Scientist: What sort of surface does this nanobody cover on ribosomal RNA large subunit methyltransferase H from Deferribacterales?

The target sequence is: MLLKIIMASRLKEAEIKNLADRYVKMSSGFMPVEIVEDTGRKRKDLGKGLLVGMDPKGKKFSSEEFAEWLRKRVETYGDITFYIGEAEGLPEDVRSGASEFISLSDMTLAHRISLIVLAEQIYRALTIINGHPYHK

The starting nanobody is: QVQLVETGGGLVQPGGSLKLSCAASGSISSSYNVGWYRQAPGKQRELVATMFTNGLILSEDSVKGRFTISRDNAKNTVYLQMNSLKPEDTAVYYCNAFNPEDPGVQYWGQGTQVTVSS

Modelled complex:
């Protein structure tokens, strides 16, 4: 069972990487979570469970809705992979292979900011599922 | 401040059963998430089963229906009942405890070896 976040590009900014890694570490107490950079050579490992594309036209959630969605999908698939594309959007093999699409905001987000938001929202969802009072 | 010790590992034939125990030296009250992980030779450590503080259980697909996590808060102990064991279940099994109020601090046992072989 694993929640994987794949970035289509390198994280060059140490502050962004460190903040995202902090949420991943906090989440890992509940279940395994990891961030992977897809440089084009190893994208074949999109995981064995559910593939989710991060897309402005994807489904939008409240925090409680996302937590319930996550709980159901973890129970059904075990493994979930979230793919964050580059400025041009999702690679075609990811778009055609993804079963679901999620939007984090009606506002346009830079992909590296989307990583932080997604990592934080995964942590928040796990605390909601657990009943922990991080979410207010 | 929490020490975890796993027991109950050993050598067992395919189709057999084992029950692992994880005794805690500190309180791992109902406010702790508890879990079992395993690491086979040459592989990364993987989640086997976890129990959230609200009682929700998540289990790895390959062990669903065969392994059951449970806890006895009065005895400060976590269990893993393993049934219908297969050679692929051969690994070192680790107990884990985590307090959601202190995210980033996890407690680990030293592990117990389970070997499934004819």
């Amino acid at each position: 069972m694993l929640l994987k976040i794949i970035m289509a590009s390198r994280l060059k900014e140490a502050e962004i990487k460190n903040l995202a890694d902090r949420y991943v570490k906090m989440s890992s107490g509940f279940m395994p979570v990891e961030i992977v950079e897809d440089t084009g050579r190893k994208r074949k490992d999109l995981g064995k469970g559910l593939l989710v594309g991060m897309d402005p036209k994807g489904k939008k959630f409240s925090s409680e809705e996302f937590a319930e969605w996550l709980r159901k999908r973890v129970e059904t698939y075990g493994d979930i992979t979230f793919y964050i594309g580059e400025a041009e959007g999702l690679p075609e093999d990811v778009r055609s292979g993804a079963s679901e699409f999620i939007s984090l905001s009606d506002m346009t987000l830079a992909h590296r900011i989307s990583l932080i938001v997604l990592a934080e929202q995964i942590y928040r969802a796990l605390t909601i599922i657990n009943g922990h009072p991080y979410h207010k | 401040q929490v020490q975890l010790v796993e027991t109950g590992g050993g050598l067992v034939q395919p189709g057999g059963s084992l029950k692992l125990s994880c005794a805690a030296s500190g309180s791992i009250s109902s406010s702790y998430n508890v879990g079992w992980y395993r690491q086979a030779p040459g592989k990364q450590r993987e989640l086997v089963a976890t129990m959230f503080t609200n009682g929700l259980i998540l289990s790895e697909d390959s062990v669903k229906g065969r392994f059951t996590i449970s806890r006895d808060n009065a005895k400060n102990t976590v269990y893993l009942q393993m049934n219908s064991l297969k050679p692929e279940d051969t690994a070192v099994y680790y107990c884990n405890a985590f307090n959601p109020e202190d995210p980033g601090v996890q407690y680990w046992g030293q592990g117990t070896q389970v070997t499934v072989s004819s």

Colleague: It covers a mostly helical patch with adjoining loops, where the target's hydrophobic Phe30 and Ile129 lie near the polar Asn130 and His132. All three of the binder's CDR loops reach it, as does some framework. Numbering is sequential along each chain. Every structure and binding effect here is a computed estimate that only experiments could confirm.

Scientist: The first trial combines T53I and F98G. What happens?

Colleague: The pair is predicted to diminish binding greatly. In the starting design, Thr53 in CDR2 hydrogen-bonds with the target's Asn130, and Phe98 in CDR3 rests against the target's Gly29 and Phe30. Isoleucine has no hydroxyl and glycine no side chain, so either loss could matter, but the variant has no reliable pose to inspect. The starting design remains the running best.

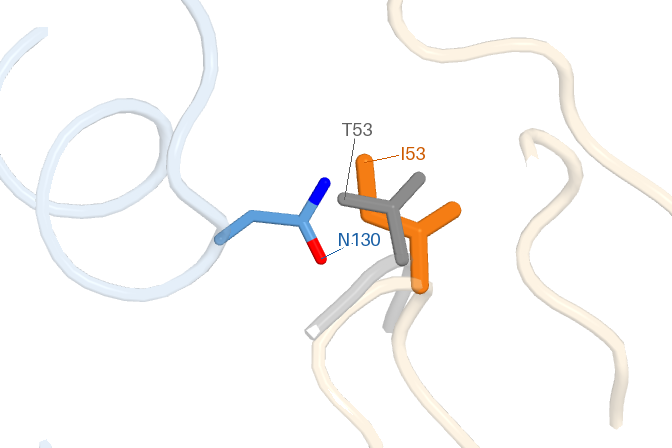
T53I beside the target's Asn130, with the old side chain in gray, the new one in orange and the target in blue. In every panel, a dashed line is a polar contact in that particular model; the description keeps to bonds found in a majority of the models.

Scientist: What about P100D with G104H, both in CDR3?

Colleague: That variant is far less likely to bind, by the model, and is set aside. The binder's Pro100 lies against the target's Phe30 and His132, with a backbone hydrogen bond to the histidine, while Gly104 only grazes the target's Lys25 and Met26. A charge beside an aromatic ring could be costly, as could bulk in place of glycine. With no trustworthy placement for the variant, the cause stays open.

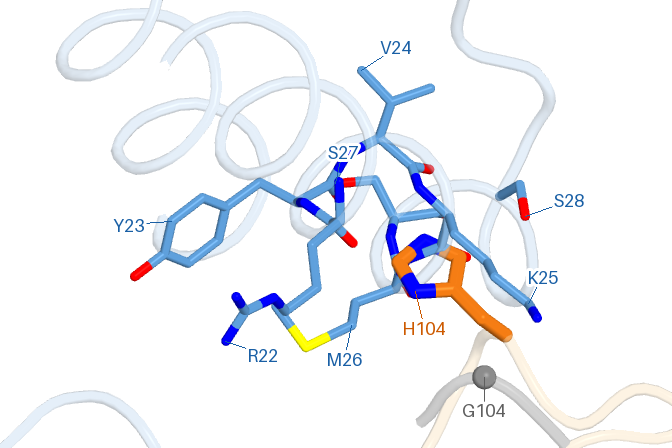
G104H, overlaid on the earlier design's pose, with the target's Arg22 through Ser28.

Scientist: How does F52W fare?

Colleague: It is computed to be favorable and joins the running best. Phe52 in CDR2 touches the target's Phe30, Ile129 and Asn130. Tryptophan keeps those partners, reaches the target's Leu126 and hydrogen-bonds to the backbone of Phe30. Its larger ring and NH donor plausibly outweigh the losses nearby: the binder's Asn33 gives up its packing against Phe30 and its bond to Asn130, and the backbone of the binder's Thr53 also lets go of Asn130.

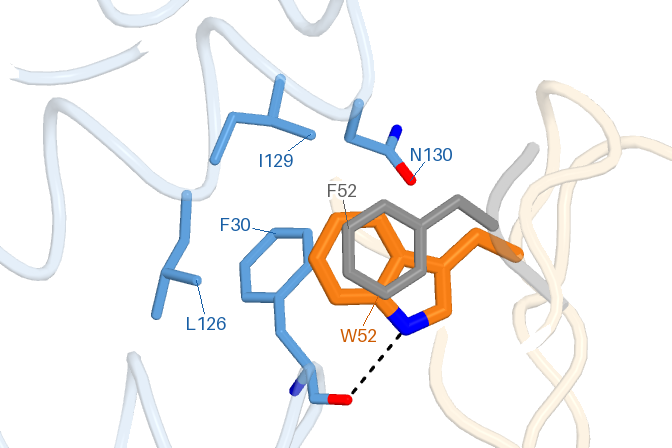
F52W among the target's Phe30, Leu126, Ile129 and Asn130.

Scientist: And N33V, in CDR1?

Colleague: This mutation is predicted to boost binding, so it is carried forward with Trp52. Asn33 by now only brushes the target, whereas valine settles against the target's Phe30. A small nonpolar group probably suits that ring better than an amide with no partner across the interface. Elsewhere, the binder's Tyr37 meets the target's Pro32 and Thr53 regains its backbone bond to the target's Asn130, though Gln106 loses a hydrogen bond to the target's Ser28.

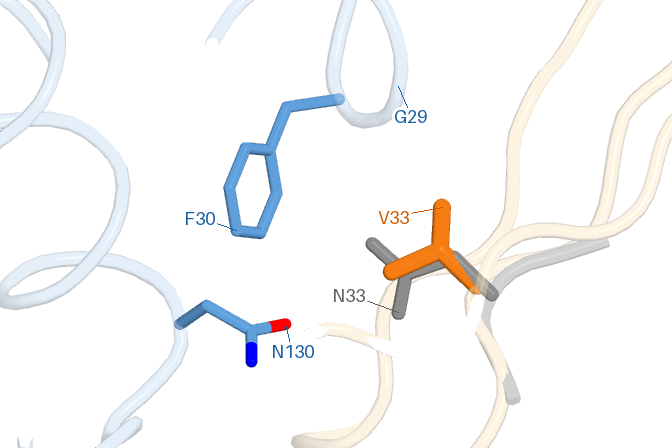
N33V with the target's Gly29, Phe30 and Asn130.

Scientist: What does V33H do at that same position?

Colleague: It is computed to be strongly unfavorable, and Val33 stays. Valine's fit against the target's Phe30 gives way to a complex that cannot be placed with confidence. Histidine is larger and more polar, so I infer that this spot prefers something compact and hydrophobic.

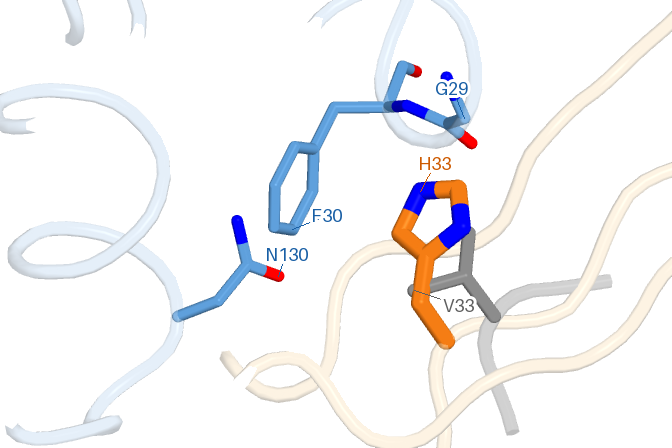
V33H with the target's Gly29, Phe30 and Asn130.

Scientist: Suppose L58I and P100V come together.

Colleague: By the model, the binder becomes much less likely to bind, so neither is kept. Leu58 in CDR2 touches the target's Met1 and Val74, and isoleucine trades Val74 for Met31. Val100 preserves proline's contacts. The whole pose shifts, giving the binder's Asp61 a salt bridge to the target's Lys48, but Tyr37 leaves the target's Pro32 and Asn54 loses its bond to the backbone of the target's Ile129. Both new side chains branch close to the backbone, which might disturb the fit, but neither can be singled out.

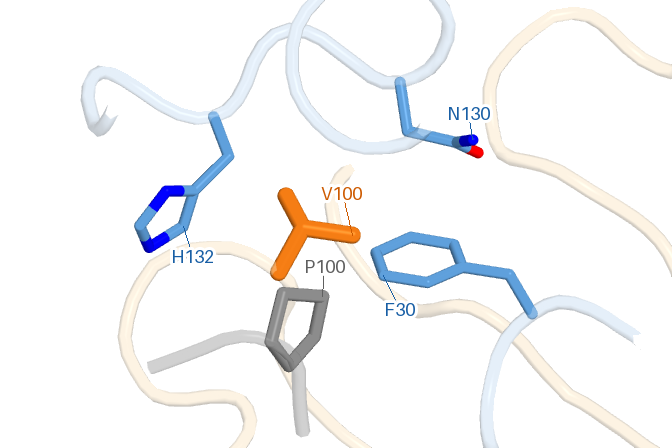
P100V near the target's Phe30, Asn130 and His132.

Scientist: What comes of P100L plus P103L?

Colleague: Together they are predicted to diminish binding sharply, leaving the running best unchanged. Leu100 keeps proline's contacts and adds the target's Asn130. Further along CDR3, Pro103 sits against the target's Met26, but its replacement touches the target's His132 instead. The binder's Asn54 again loses its bond to the target's Ile129. Proline restricts the backbone, so replacing both may loosen a useful loop shape.

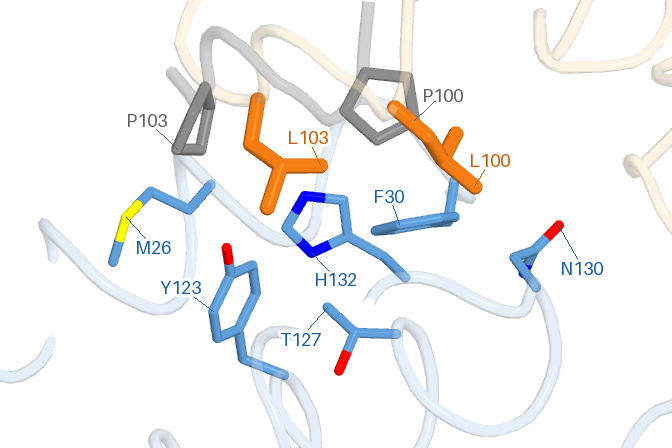
P100L and P103L with the target's Met26, Phe30, Tyr123, Thr127, Asn130 and His132.

Scientist: And P100L alone?

Colleague: It is computed to be roughly neutral, and the running best keeps Pro100. Leucine again holds the target's Phe30 and His132 and reaches Asn130, while the binder's Thr53 and Asn54 stop packing against that asparagine. Gains and losses seem to cancel. The previous trial's penalty therefore points to P103L, either alone or in combination with P100L.

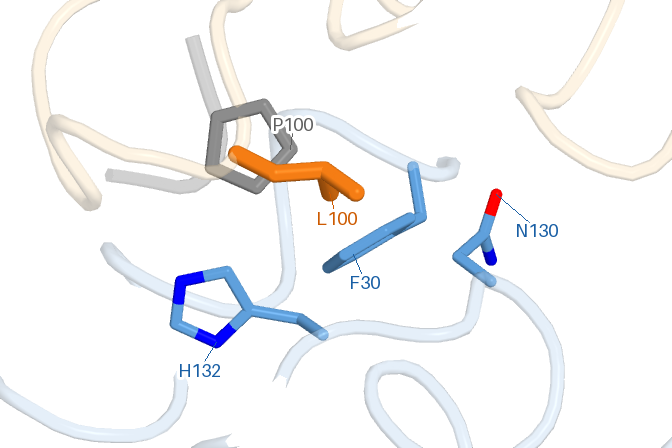
P100L beside the target's Phe30, Asn130 and His132.

Scientist: What is the prediction for W52S?

Colleague: The variant is far less likely to bind, by the model, so Trp52 is retained. Serine is too short to span the target's Phe30, Leu126, Ile129 and Asn130 as tryptophan does, and no dependable pose emerges. Taken with phenylalanine's result, this suggests that the position needs a broad ring, for which a small hydrogen-bond donor is no substitute.

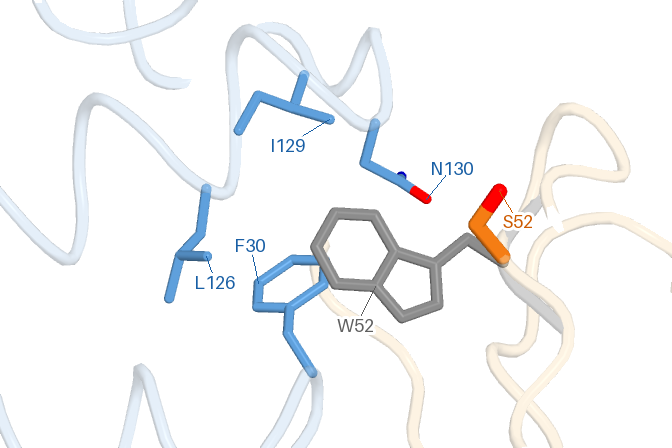
W52S, overlaid on the earlier design's pose, with the target's Phe30, Leu126, Ile129 and Asn130.

Scientist: How about L58W with G104W?

Colleague: That combination is computed to be highly unfavorable and is dropped. Leu58 fits against the target's Met1 and Val74, and Gly104 skims the target's Lys25 and Met26. Tryptophan might crowd either site, but the variant's placement is too uncertain to show which.

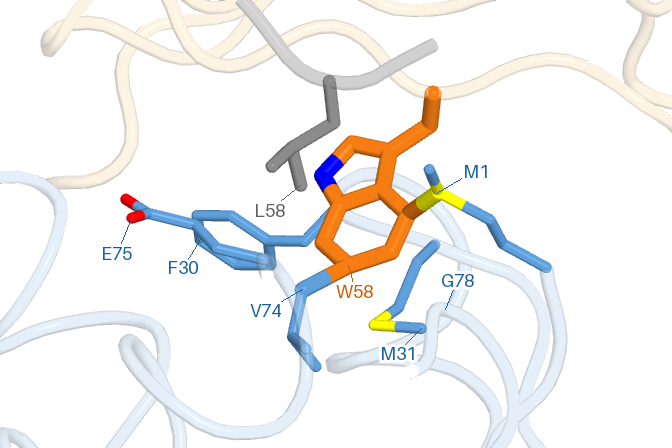
L58W with the target's Met1, Phe30, Met31, Val74, Glu75 and Gly78.

Scientist: What do F98S and E101D do in CDR3?

Colleague: They are predicted to boost binding, and both enter the running best. Ser98 keeps phenylalanine's contact with the target's Gly29 but not with Phe30, so a ring is evidently dispensable here. Glu101 simply leans on the target's His132, whereas the shorter aspartate hydrogen-bonds to it. The binder's Leu47 and Trp52 also gain the target's Met31, and Leu56 gains the target's Glu75. The new bond or a closer fit could explain the result, but neither mutation can be credited alone.

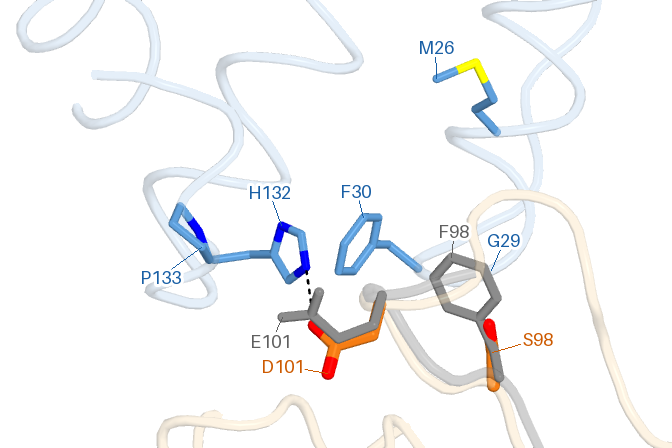
F98S and E101D with the target's Met26, Gly29, Phe30, His132 and Pro133.

Scientist: What if G104W is now made by itself?

Colleague: It is computed to be unfavorable, so Gly104 stays. Where glycine hardly reaches the target, tryptophan lies against its Arg22, Lys25 and Met26. However, the binder's Tyr37 comes off the target's Pro32, and Gln106 stops packing against the target's Ser28. The added contact may come at the expense of the fit elsewhere.

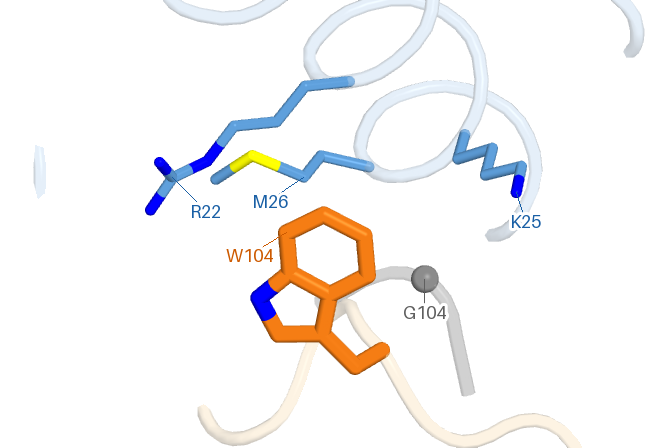
G104W beside the target's Arg22, Lys25 and Met26.

Scientist: And S98P?

Colleague: Proline there is predicted to diminish binding substantially, and Ser98 is kept. Both residues touch the target's Gly29, but the pose moves. Despite some new contacts, the binder's Tyr37, Leu47 and Asn54 lose their respective holds on the target's Pro32, Met31 and Ile129. Proline lacks a backbone NH and constrains the chain, so it probably reshapes the base of CDR3.

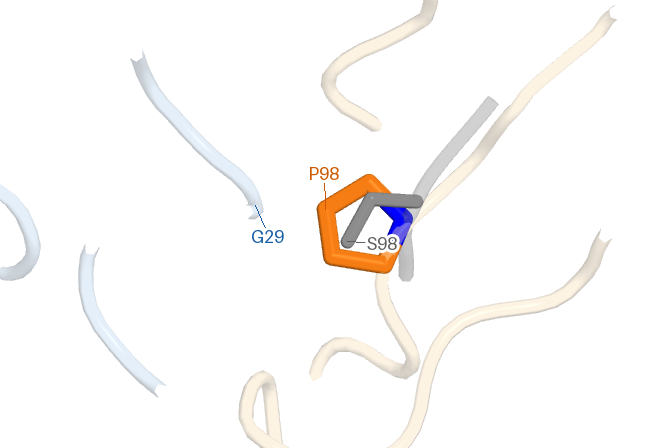
S98P next to the target's Gly29.

Scientist: Back in CDR2, how does N54R compare?

Colleague: It is about as likely to bind, by the model, and is not adopted. Asn54 hydrogen-bonds to the backbone of the target's Ile129. Arginine bonds to the backbone of neighboring Ile128 instead and rests on the target's Asn130, which looks like an even exchange.

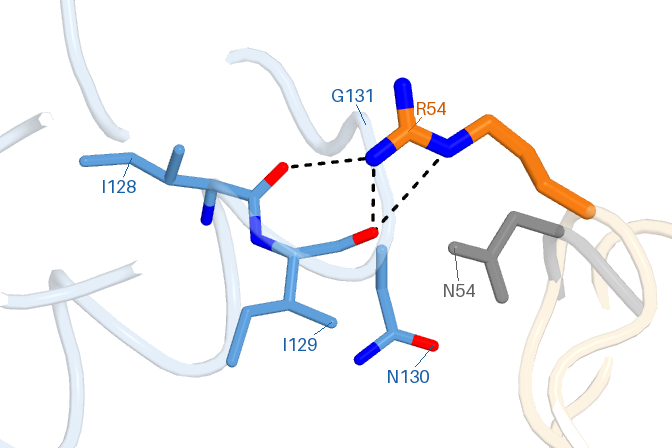
N54R with the target's Ile128, Ile129, Asn130 and Gly131.

Scientist: What about D101P together with G104Q?

Colleague: The pair is computed to be very unfavorable, and the running best stands. Pro101 still touches the target's His132 but lacks aspartate's hydrogen bond. Gln104 finds no stable partner where glycine skims the target's Lys25 and Met26, and the binder's Gln106 loses its packing against the target's Ser28 and Gly29. The missing bond or an altered loop may be responsible, but the trial cannot separate the mutations.

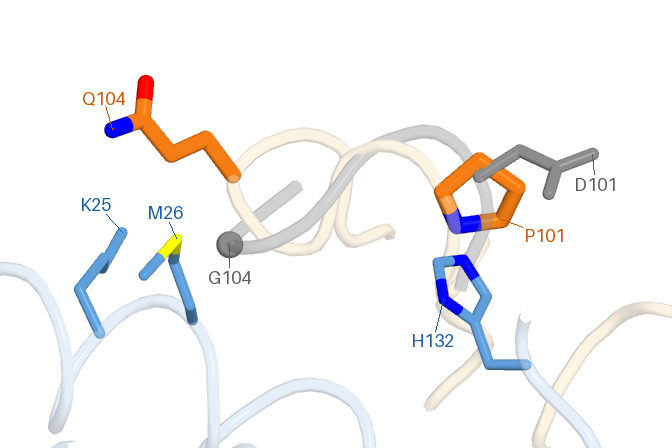
D101P and G104Q with the target's Lys25, Met26 and His132.

Scientist: Which design is best overall?

Colleague: The one carrying N33V, F52W, F98S and E101D. By the model, it is far more likely to bind than the start, and its interface is predicted with confidence.

Its sequence is: QVQLVETGGGLVQPGGSLKLSCAASGSISSSYVVGWYRQAPGKQRELVATMWTNGLILSEDSVKGRFTISRDNAKNTVYLQMNSLKPEDTAVYYCNASNPDDPGVQYWGQGTQVTVSS

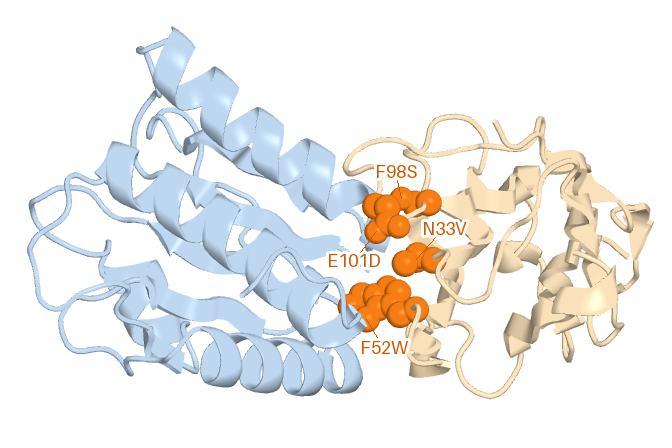
The whole final complex, with the target in pale blue, the binder in pale orange and the side chains that differ from the start as orange spheres.

Scientist: So what does this target want from a binder?

Colleague: The predictions favor hydrophobic cover around the target's Phe30, supplied by a large aromatic at binder position 52, preferably tryptophan, a compact valine at 33, and proline or leucine at 100. Around that core they favor hydrogen bonds: Thr53 to the target's Asn130, asparagine or arginine at 54 to the nearby target backbone, and Asp101, accompanied by Ser98, to the target's His132. The binder's Tyr37, Leu47 and Leu58 extend the packing over the target's Pro32, Met1 and Val74, while Pro103 covers the target's Met26.

They disfavor serine at binder position 52, histidine at 33, proline at 98 and tryptophan at 104. Replacing Thr53, Leu58 or Pro103 also looks risky, although that evidence comes only from paired mutations. Above all, they favor preserving the overall fit, since several variants gain new contacts and are still predicted to bind less well.